Interviewer: Let's start with the two sequences. The target is a DUF7661 family protein from Pseudomonadota, possibly one domain of a longer chain, and the binder is a nanobody.
Target sequence: MKFDIYGRFKVEVRRENDSWIVYRSELGKRSRLYDIVVPPDLMEGEIATYLDDIFHEYARYGESVEVLGD
Starting nanobody: QVQLQESGGGLEQPGGSLRLSCATSGVTGLLIREGWYRQAPGKQRELVATFGHRDLIQYADFVEGRFTISRDNAKNTVYLQMNGLRPEDTAVYYCHASYFGPEDFEFTSYWGQGTQVTVSS
Where do they meet?

Designer: On the target, the site combines a helix carrying Y50, D53, I54, F55 and Y58, strand residues such as F9 and R24, and a loop from L33 to V37. It is greasy in the middle with charges around it. All three CDRs of the nanobody take part. In CDR1, L30 packs on the target's F55 and Y58. In CDR2, R54 pairs with D53 and L56 covers V37. In CDR3, S98 hydrogen-bonds to D35, while F100, F105 and F107 supply aromatic surface. I number residues straight along each chain, not by an antibody scheme. Everything here, shapes and binding effects alike, is computed from modelled structures, and no experiment has tested it.

Interviewer: Take S98K in CDR3. I'm worried it might wreck binding. Should I be?

Designer: S98 is a small residue that hydrogen-bonds to the target's D35 and packs against it. Yes, binding is predicted to worsen, by a large margin, so the starting design stays the baseline. The model no longer settles on a reliable placement for the nanobody. Lysine's charge ought to suit D35, so charge alone doesn't explain this; the likelier problem is its length.

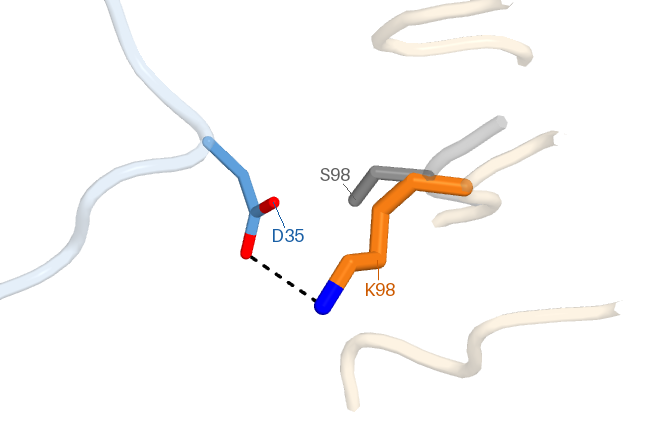
S98K beside the target's D35, with the old side chain in gray, the new one in orange and the target in blue. Each close-up shows one of several predicted models, with close polar atoms joined by dashes; the text goes by what most predictions agree on, which may be fewer bonds.

Interviewer: Evaluate the effect of L56F/F100H/F105W on the affinity of the nanobody for the target.

Designer: L56 packs on the target's V37 and P39. F100 lies against F9, F55 and Y58. F105 covers R8 and F9, and its backbone hydrogen-bonds to R24. Predicted affinity decreases sharply, and the baseline is unchanged. The complex again has no dependable pose, so there are no new contacts to read. Histidine is more polar than the phenylalanine it replaces on a greasy patch, which may hurt, but the three substitutions can't be separated.

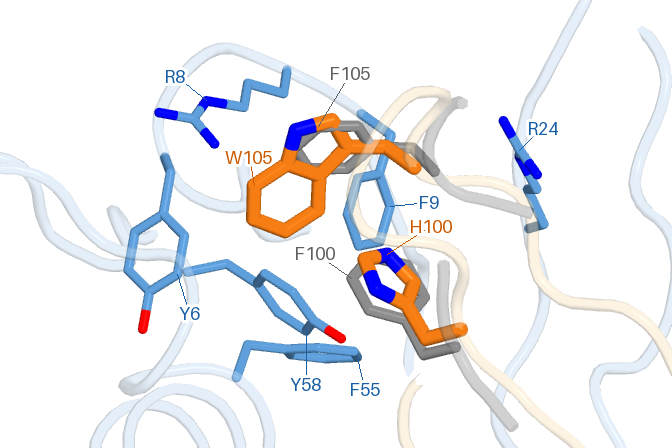
F100H and F105W near the target's F9, R24, F55 and Y58.

Interviewer: Would the I32M/G52F/R54K mutant bind the target less well than the baseline?

Designer: I32 packs on the target's D35, G52 has no steady contact, and R54 forms a salt bridge with D53. No, it is predicted to bind better, and it becomes the new baseline. M32 now reaches I54 and F55 as well as D35, F52 covers V37, and K54 keeps the salt bridge while packing on Y50. Extra nonpolar surface probably helps, though the gain belongs to the three together.

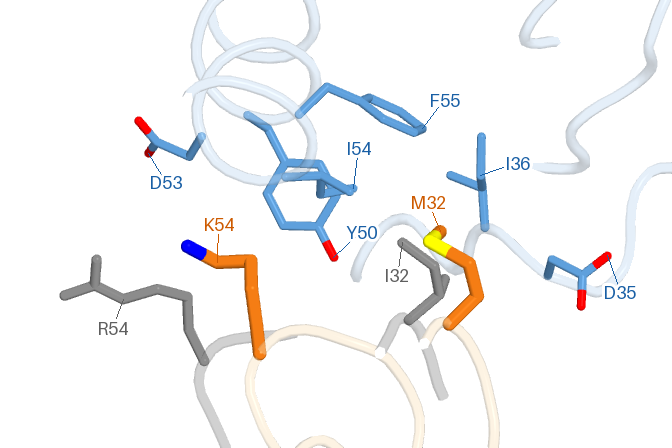
I32M and R54K against the target's D35, Y50, D53, I54 and F55.

Interviewer: Back to position 98, with S98T. I'm worried it might wreck binding. Should I be?

Designer: In this baseline S98 still hydrogen-bonds to the target's D35. No, the substitution seems to leave predicted binding alone, and the baseline stays as it is. T98 keeps the hydrogen bond and also packs on D35. Threonine has the same hydroxyl group as serine and is only slightly larger, which plausibly explains why it is tolerated.

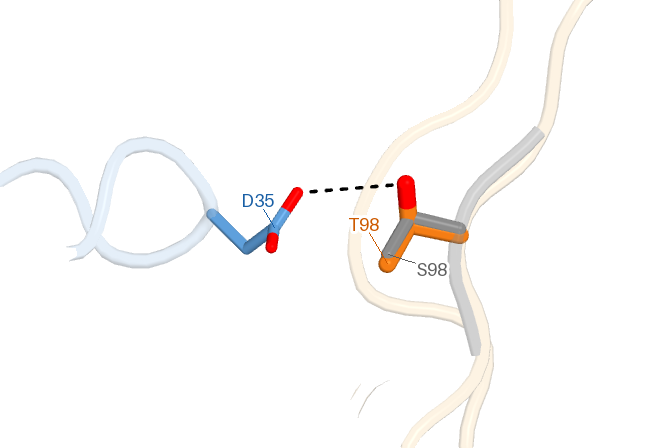
S98T at the target's D35.

Interviewer: Evaluate the effect of F100V on the affinity of the nanobody for the target.

Designer: F100 packs on the target's F9 and F55 from CDR3. Predicted affinity increases greatly, and this mutant is the new baseline. V100 gives up F9 but keeps F55, and its backbone now hydrogen-bonds to Y58. Other contacts appear too: R33 forms a salt bridge with D35, E103 forms one with R60, and the backbone of P102 hydrogen-bonds to R8. As this is a single substitution, the gain is its own. A smaller nonpolar side chain may let the loop sit better.

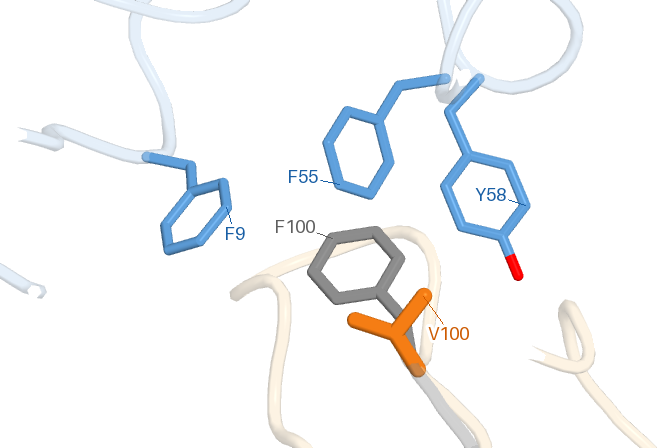
F100V beside the target's F9, F55 and Y58.

Interviewer: Would the L56I/F105P/F107Y mutant bind the target less well than the baseline?

Designer: L56 packs on the target's V37. F105 now covers I5, Y6, R8, F9, F55 and Y58, with its backbone hydrogen-bonded to R24. F107 packs on F9, L33, D35 and I36. Yes, it is predicted to bind far less well, and the baseline holds. The model finds no trustworthy pose. Proline lacks the broad aromatic surface of F105, a likely part of the loss, but the other two changes may contribute.

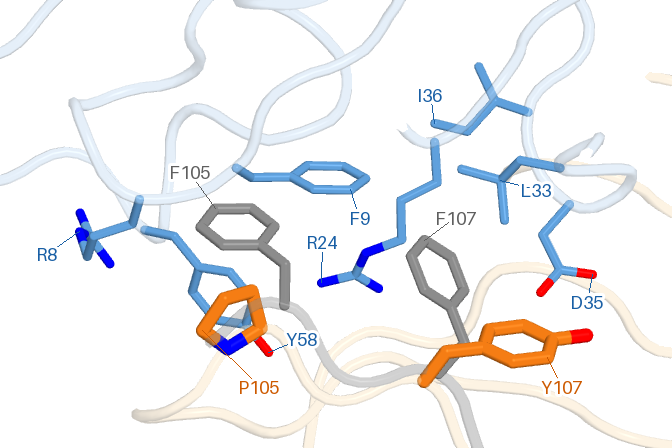
F105P and F107Y, laid onto the earlier design's pose, near the target's F9, R24, L33 and I36.

Interviewer: I'm worried F52K/P102L might wreck binding. Should I be?

Designer: F52 packs on the target's D35 and V37. P102 packs on Y58, and its backbone hydrogen-bonds to R8. Yes, binding is predicted to worsen badly, so the baseline remains. No stable placement survives. Lysine puts a charge where an aromatic ring had covered nonpolar V37, which may be costly; how much P102L adds is unknown.

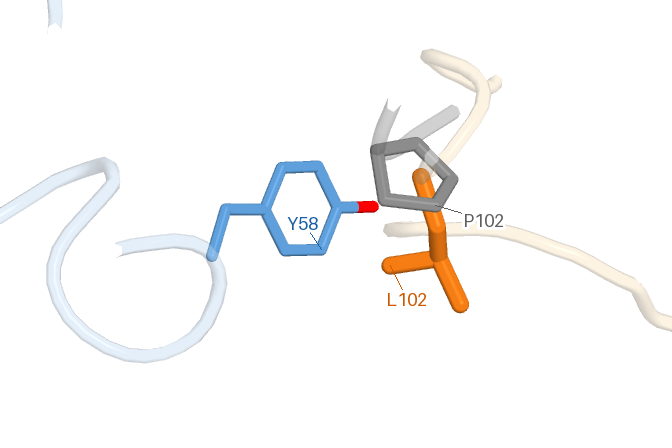
P102L beside the target's Y58.

Interviewer: Evaluate the effect of L30Q/P102E on the affinity of the nanobody for the target.

Designer: L30 packs on the target's F55 and Y58, with a backbone hydrogen bond to Y58. P102 has the contacts I just described. Predicted affinity decreases, though the pose holds, and the baseline is kept. Q30 hydrogen-bonds to the backbone of I54 but no longer packs on F55. E102 still touches Y58 but loses the link to R8, and R33 loses its salt bridge with D35. Trading nonpolar side chains for polar ones on this greasy patch probably costs more than the new hydrogen bond returns.

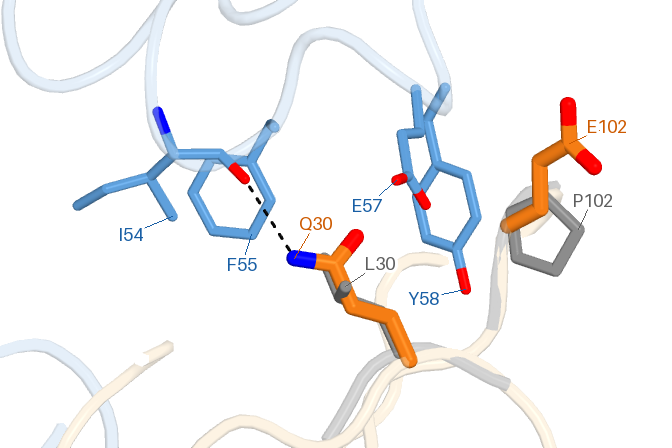
L30Q and P102E around the target's I54, F55 and Y58.

Interviewer: Would the V100Q/P102Q mutant bind the target less well than the baseline?

Designer: V100 packs on the target's F55 and P102 on Y58, and both make backbone hydrogen bonds, to Y58 and R8 respectively. Yes, much less well, according to the prediction, and the baseline stands. The pose is lost. Two polar side chains facing two aromatic residues seem a poor match, but the pair can't be split.

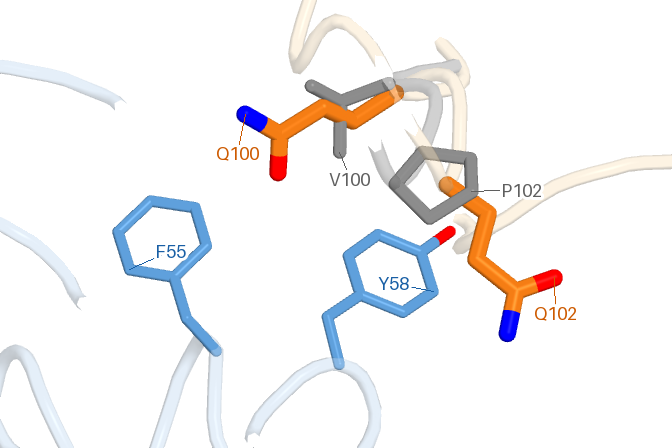
V100Q and P102Q facing the target's F55 and Y58.

Interviewer: Now S98T/D104E. I'm worried it might wreck binding. Should I be?

Designer: S98 hydrogen-bonds to the target's D35, and the backbone of D104 hydrogen-bonds to R24. No, it should enhance binding, by prediction, and this mutant becomes the baseline. T98 keeps its hydrogen bond and adds packing on D35; E104 keeps its backbone bond to R24. Both substitutions are conservative, and the contacts barely change, so they don't really explain the gain. S98T alone made no clear difference in an earlier baseline, but D104E hasn't been isolated.

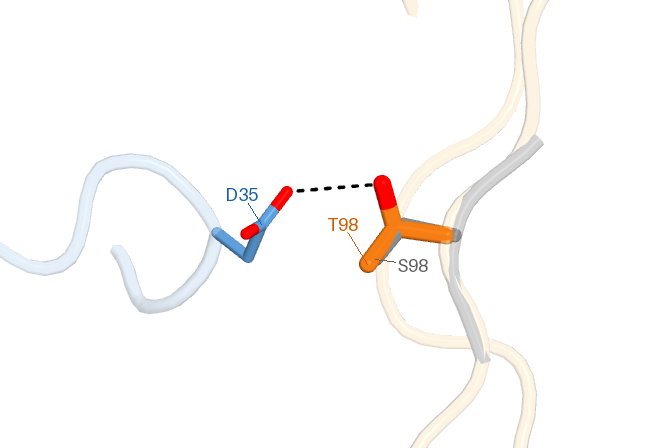
S98T at the target's D35.

Interviewer: Evaluate the effect of G29N/F52T/K54H on the affinity of the nanobody for the target.

Designer: G29 only grazes the target's Y58. F52 packs on D35 and V37, and K54 packs on Y50 and I54 with a salt bridge to D53. Predicted affinity decreases, and the baseline is unchanged. N29 is as marginal as the glycine was. T52 keeps V37 but not D35, and H54 packs on D53 and I54 without the salt bridge. Losing aromatic surface and a firm positive charge is a likely cause, with the shares unknown.

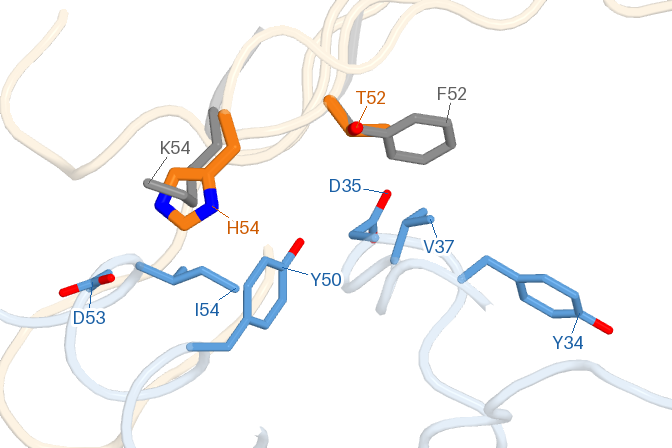
F52T and K54H near the target's D35, V37, Y50 and D53.

Interviewer: Would the F52P/T98I/F107Y mutant bind the target less well than the baseline?

Designer: F52 packs on the target's D35 and V37, T98 hydrogen-bonds to D35, and F107 packs on F9, L33, D35 and I36. Yes, it is predicted to do far worse, and the baseline stays. The model offers no reliable pose. Isoleucine's side chain can't hydrogen-bond to D35 as threonine's can, a probable handicap, though any of the three could be responsible.

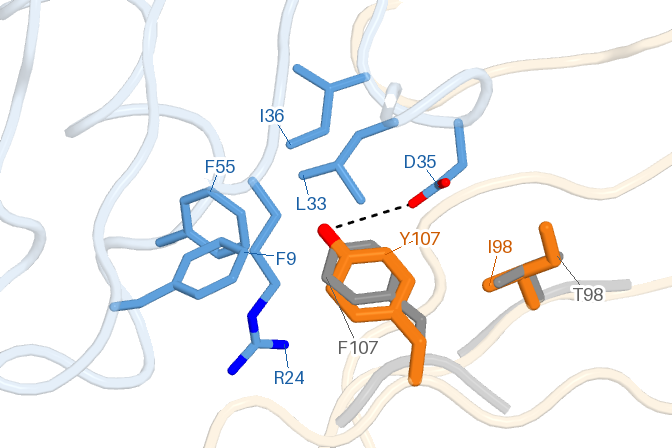
T98I and F107Y near the target's F9, L33, D35 and I36.

Interviewer: I'm worried F52Y/L56F might wreck binding. Should I be?

Designer: F52 packs on the target's D35 and V37, and L56 also packs on V37. No, the pair seems to leave predicted binding alone, so the baseline isn't replaced. Y52 still covers V37, while F56 shifts to Y50. Both new residues are aromatic, so nonpolar coverage is probably kept overall.

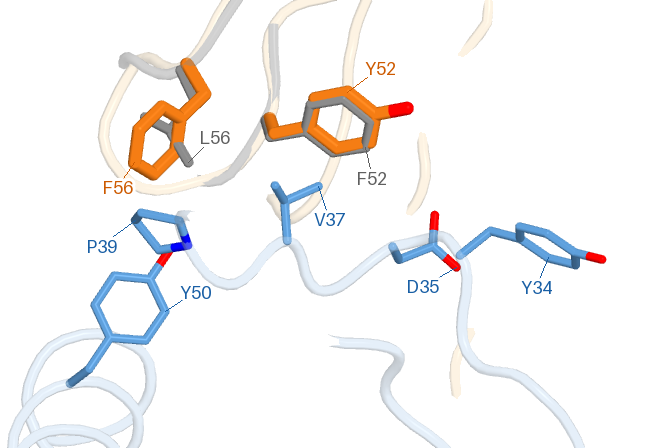
F52Y and L56F beside the target's V37 and Y50.

Interviewer: Evaluate the effect of G29W/T98R on the affinity of the nanobody for the target.

Designer: G29 skims the target's Y58, and T98 hydrogen-bonds to D35 and packs on it. Predicted affinity decreases severely, and the baseline remains. No dependable pose is left. Both new side chains are much bulkier than the old ones, so crowding is a fair guess, though either could be to blame.

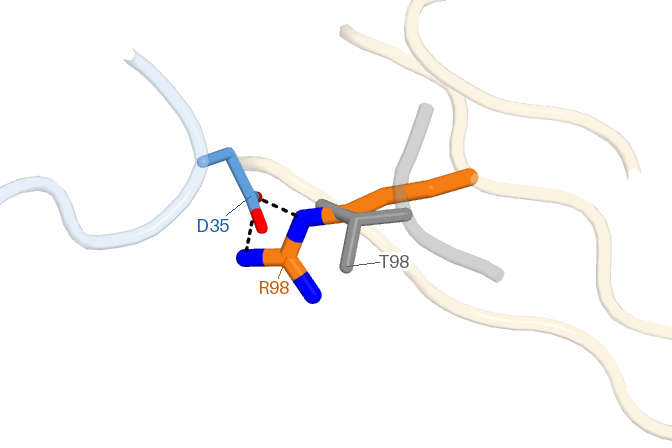
T98R beside the target's D35.

Interviewer: Would the G29A/G101R/E104K mutant bind the target less well than the baseline?

Designer: G29 and G101 both make only marginal contact with the target's Y58, and the backbone of E104 hydrogen-bonds to R24. Yes, far less well, by prediction, and the baseline is kept. The three positions keep those same contacts, but packing is lost elsewhere: K54 on Y50, V100 on F55 and F107 on I36. E104K also puts a positive charge near R24, itself positive, which may repel. The substitutions aren't separated.

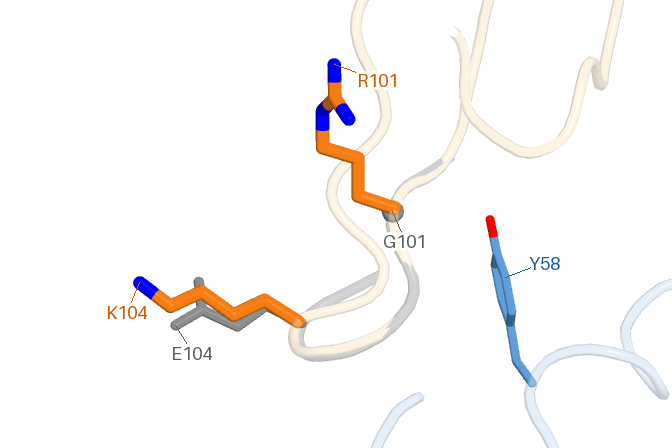
G101R and E104K, with the target's Y58.

Interviewer: I'm worried F52I/G101K might wreck binding. Should I be?

Designer: F52 packs on the target's D35 and V37, and G101 just brushes Y58. Yes, binding is predicted to worsen by a large margin, and the baseline stands. I52 holds on to V37 only, and K101 finds no steady partner. R33 swaps its salt bridge with D35 for a hydrogen bond to the backbone of Y34, and E104 loses its bond to R24. Isoleucine is nonpolar but not aromatic, so it may cover this spot less well; G101K could matter equally.

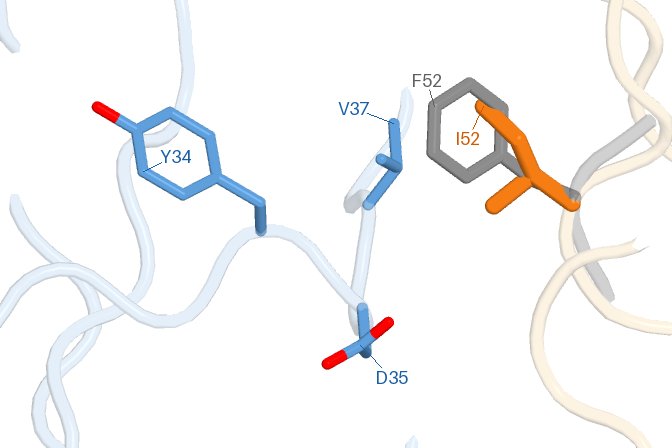
F52I near the target's Y34, D35 and V37.

Interviewer: So which design comes out on top?

Designer: The S98T/D104E mutant, which also carries I32M, G52F, R54K and F100V. It is predicted to bind far better than the starting nanobody.
Final nanobody: QVQLQESGGGLEQPGGSLRLSCATSGVTGLLMREGWYRQAPGKQRELVATFFHKDLIQYADFVEGRFTISRDNAKNTVYLQMNGLRPEDTAVYYCHATYVGPEEFEFTSYWGQGTQVTVSS

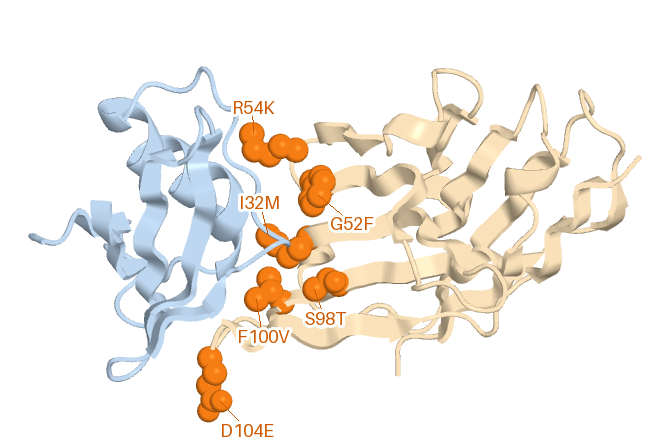
The whole final complex, target in pale blue and nanobody in pale orange, with the changed side chains as orange spheres.

Interviewer: What does this target want from a binder?

Designer: The predictions favor a compact, nonpolar CDR3 tip with well-placed charges around it. The clearest lessons come from single substitutions. At 100, valine beats phenylalanine against the target's F55, and the polar histidine and glutamine appear only in failed combinations. At 98, a small hydroxyl residue suits D35: serine and threonine both work, while lysine loses the pose.

The rest is less certain, because those substitutions came in groups. Position 52 seems to want an aromatic residue over V37; phenylalanine and tyrosine hold up, while lysine, threonine, proline and isoleucine all sit in losing mutants. Position 54 wants a positive charge for D53. Keep phenylalanine at 105 and 107, whose broad packing no tried replacement preserves, and keep P102 and L30 against Y58. M32 adds reach towards I54 and F55.

Avoid long or bulky side chains at 98, polar ones at 100, and positive charges at 101 and 104, with the last two resting on combined changes only. Position 29 offers little contact to build on, and no mutant that changes it improves the prediction.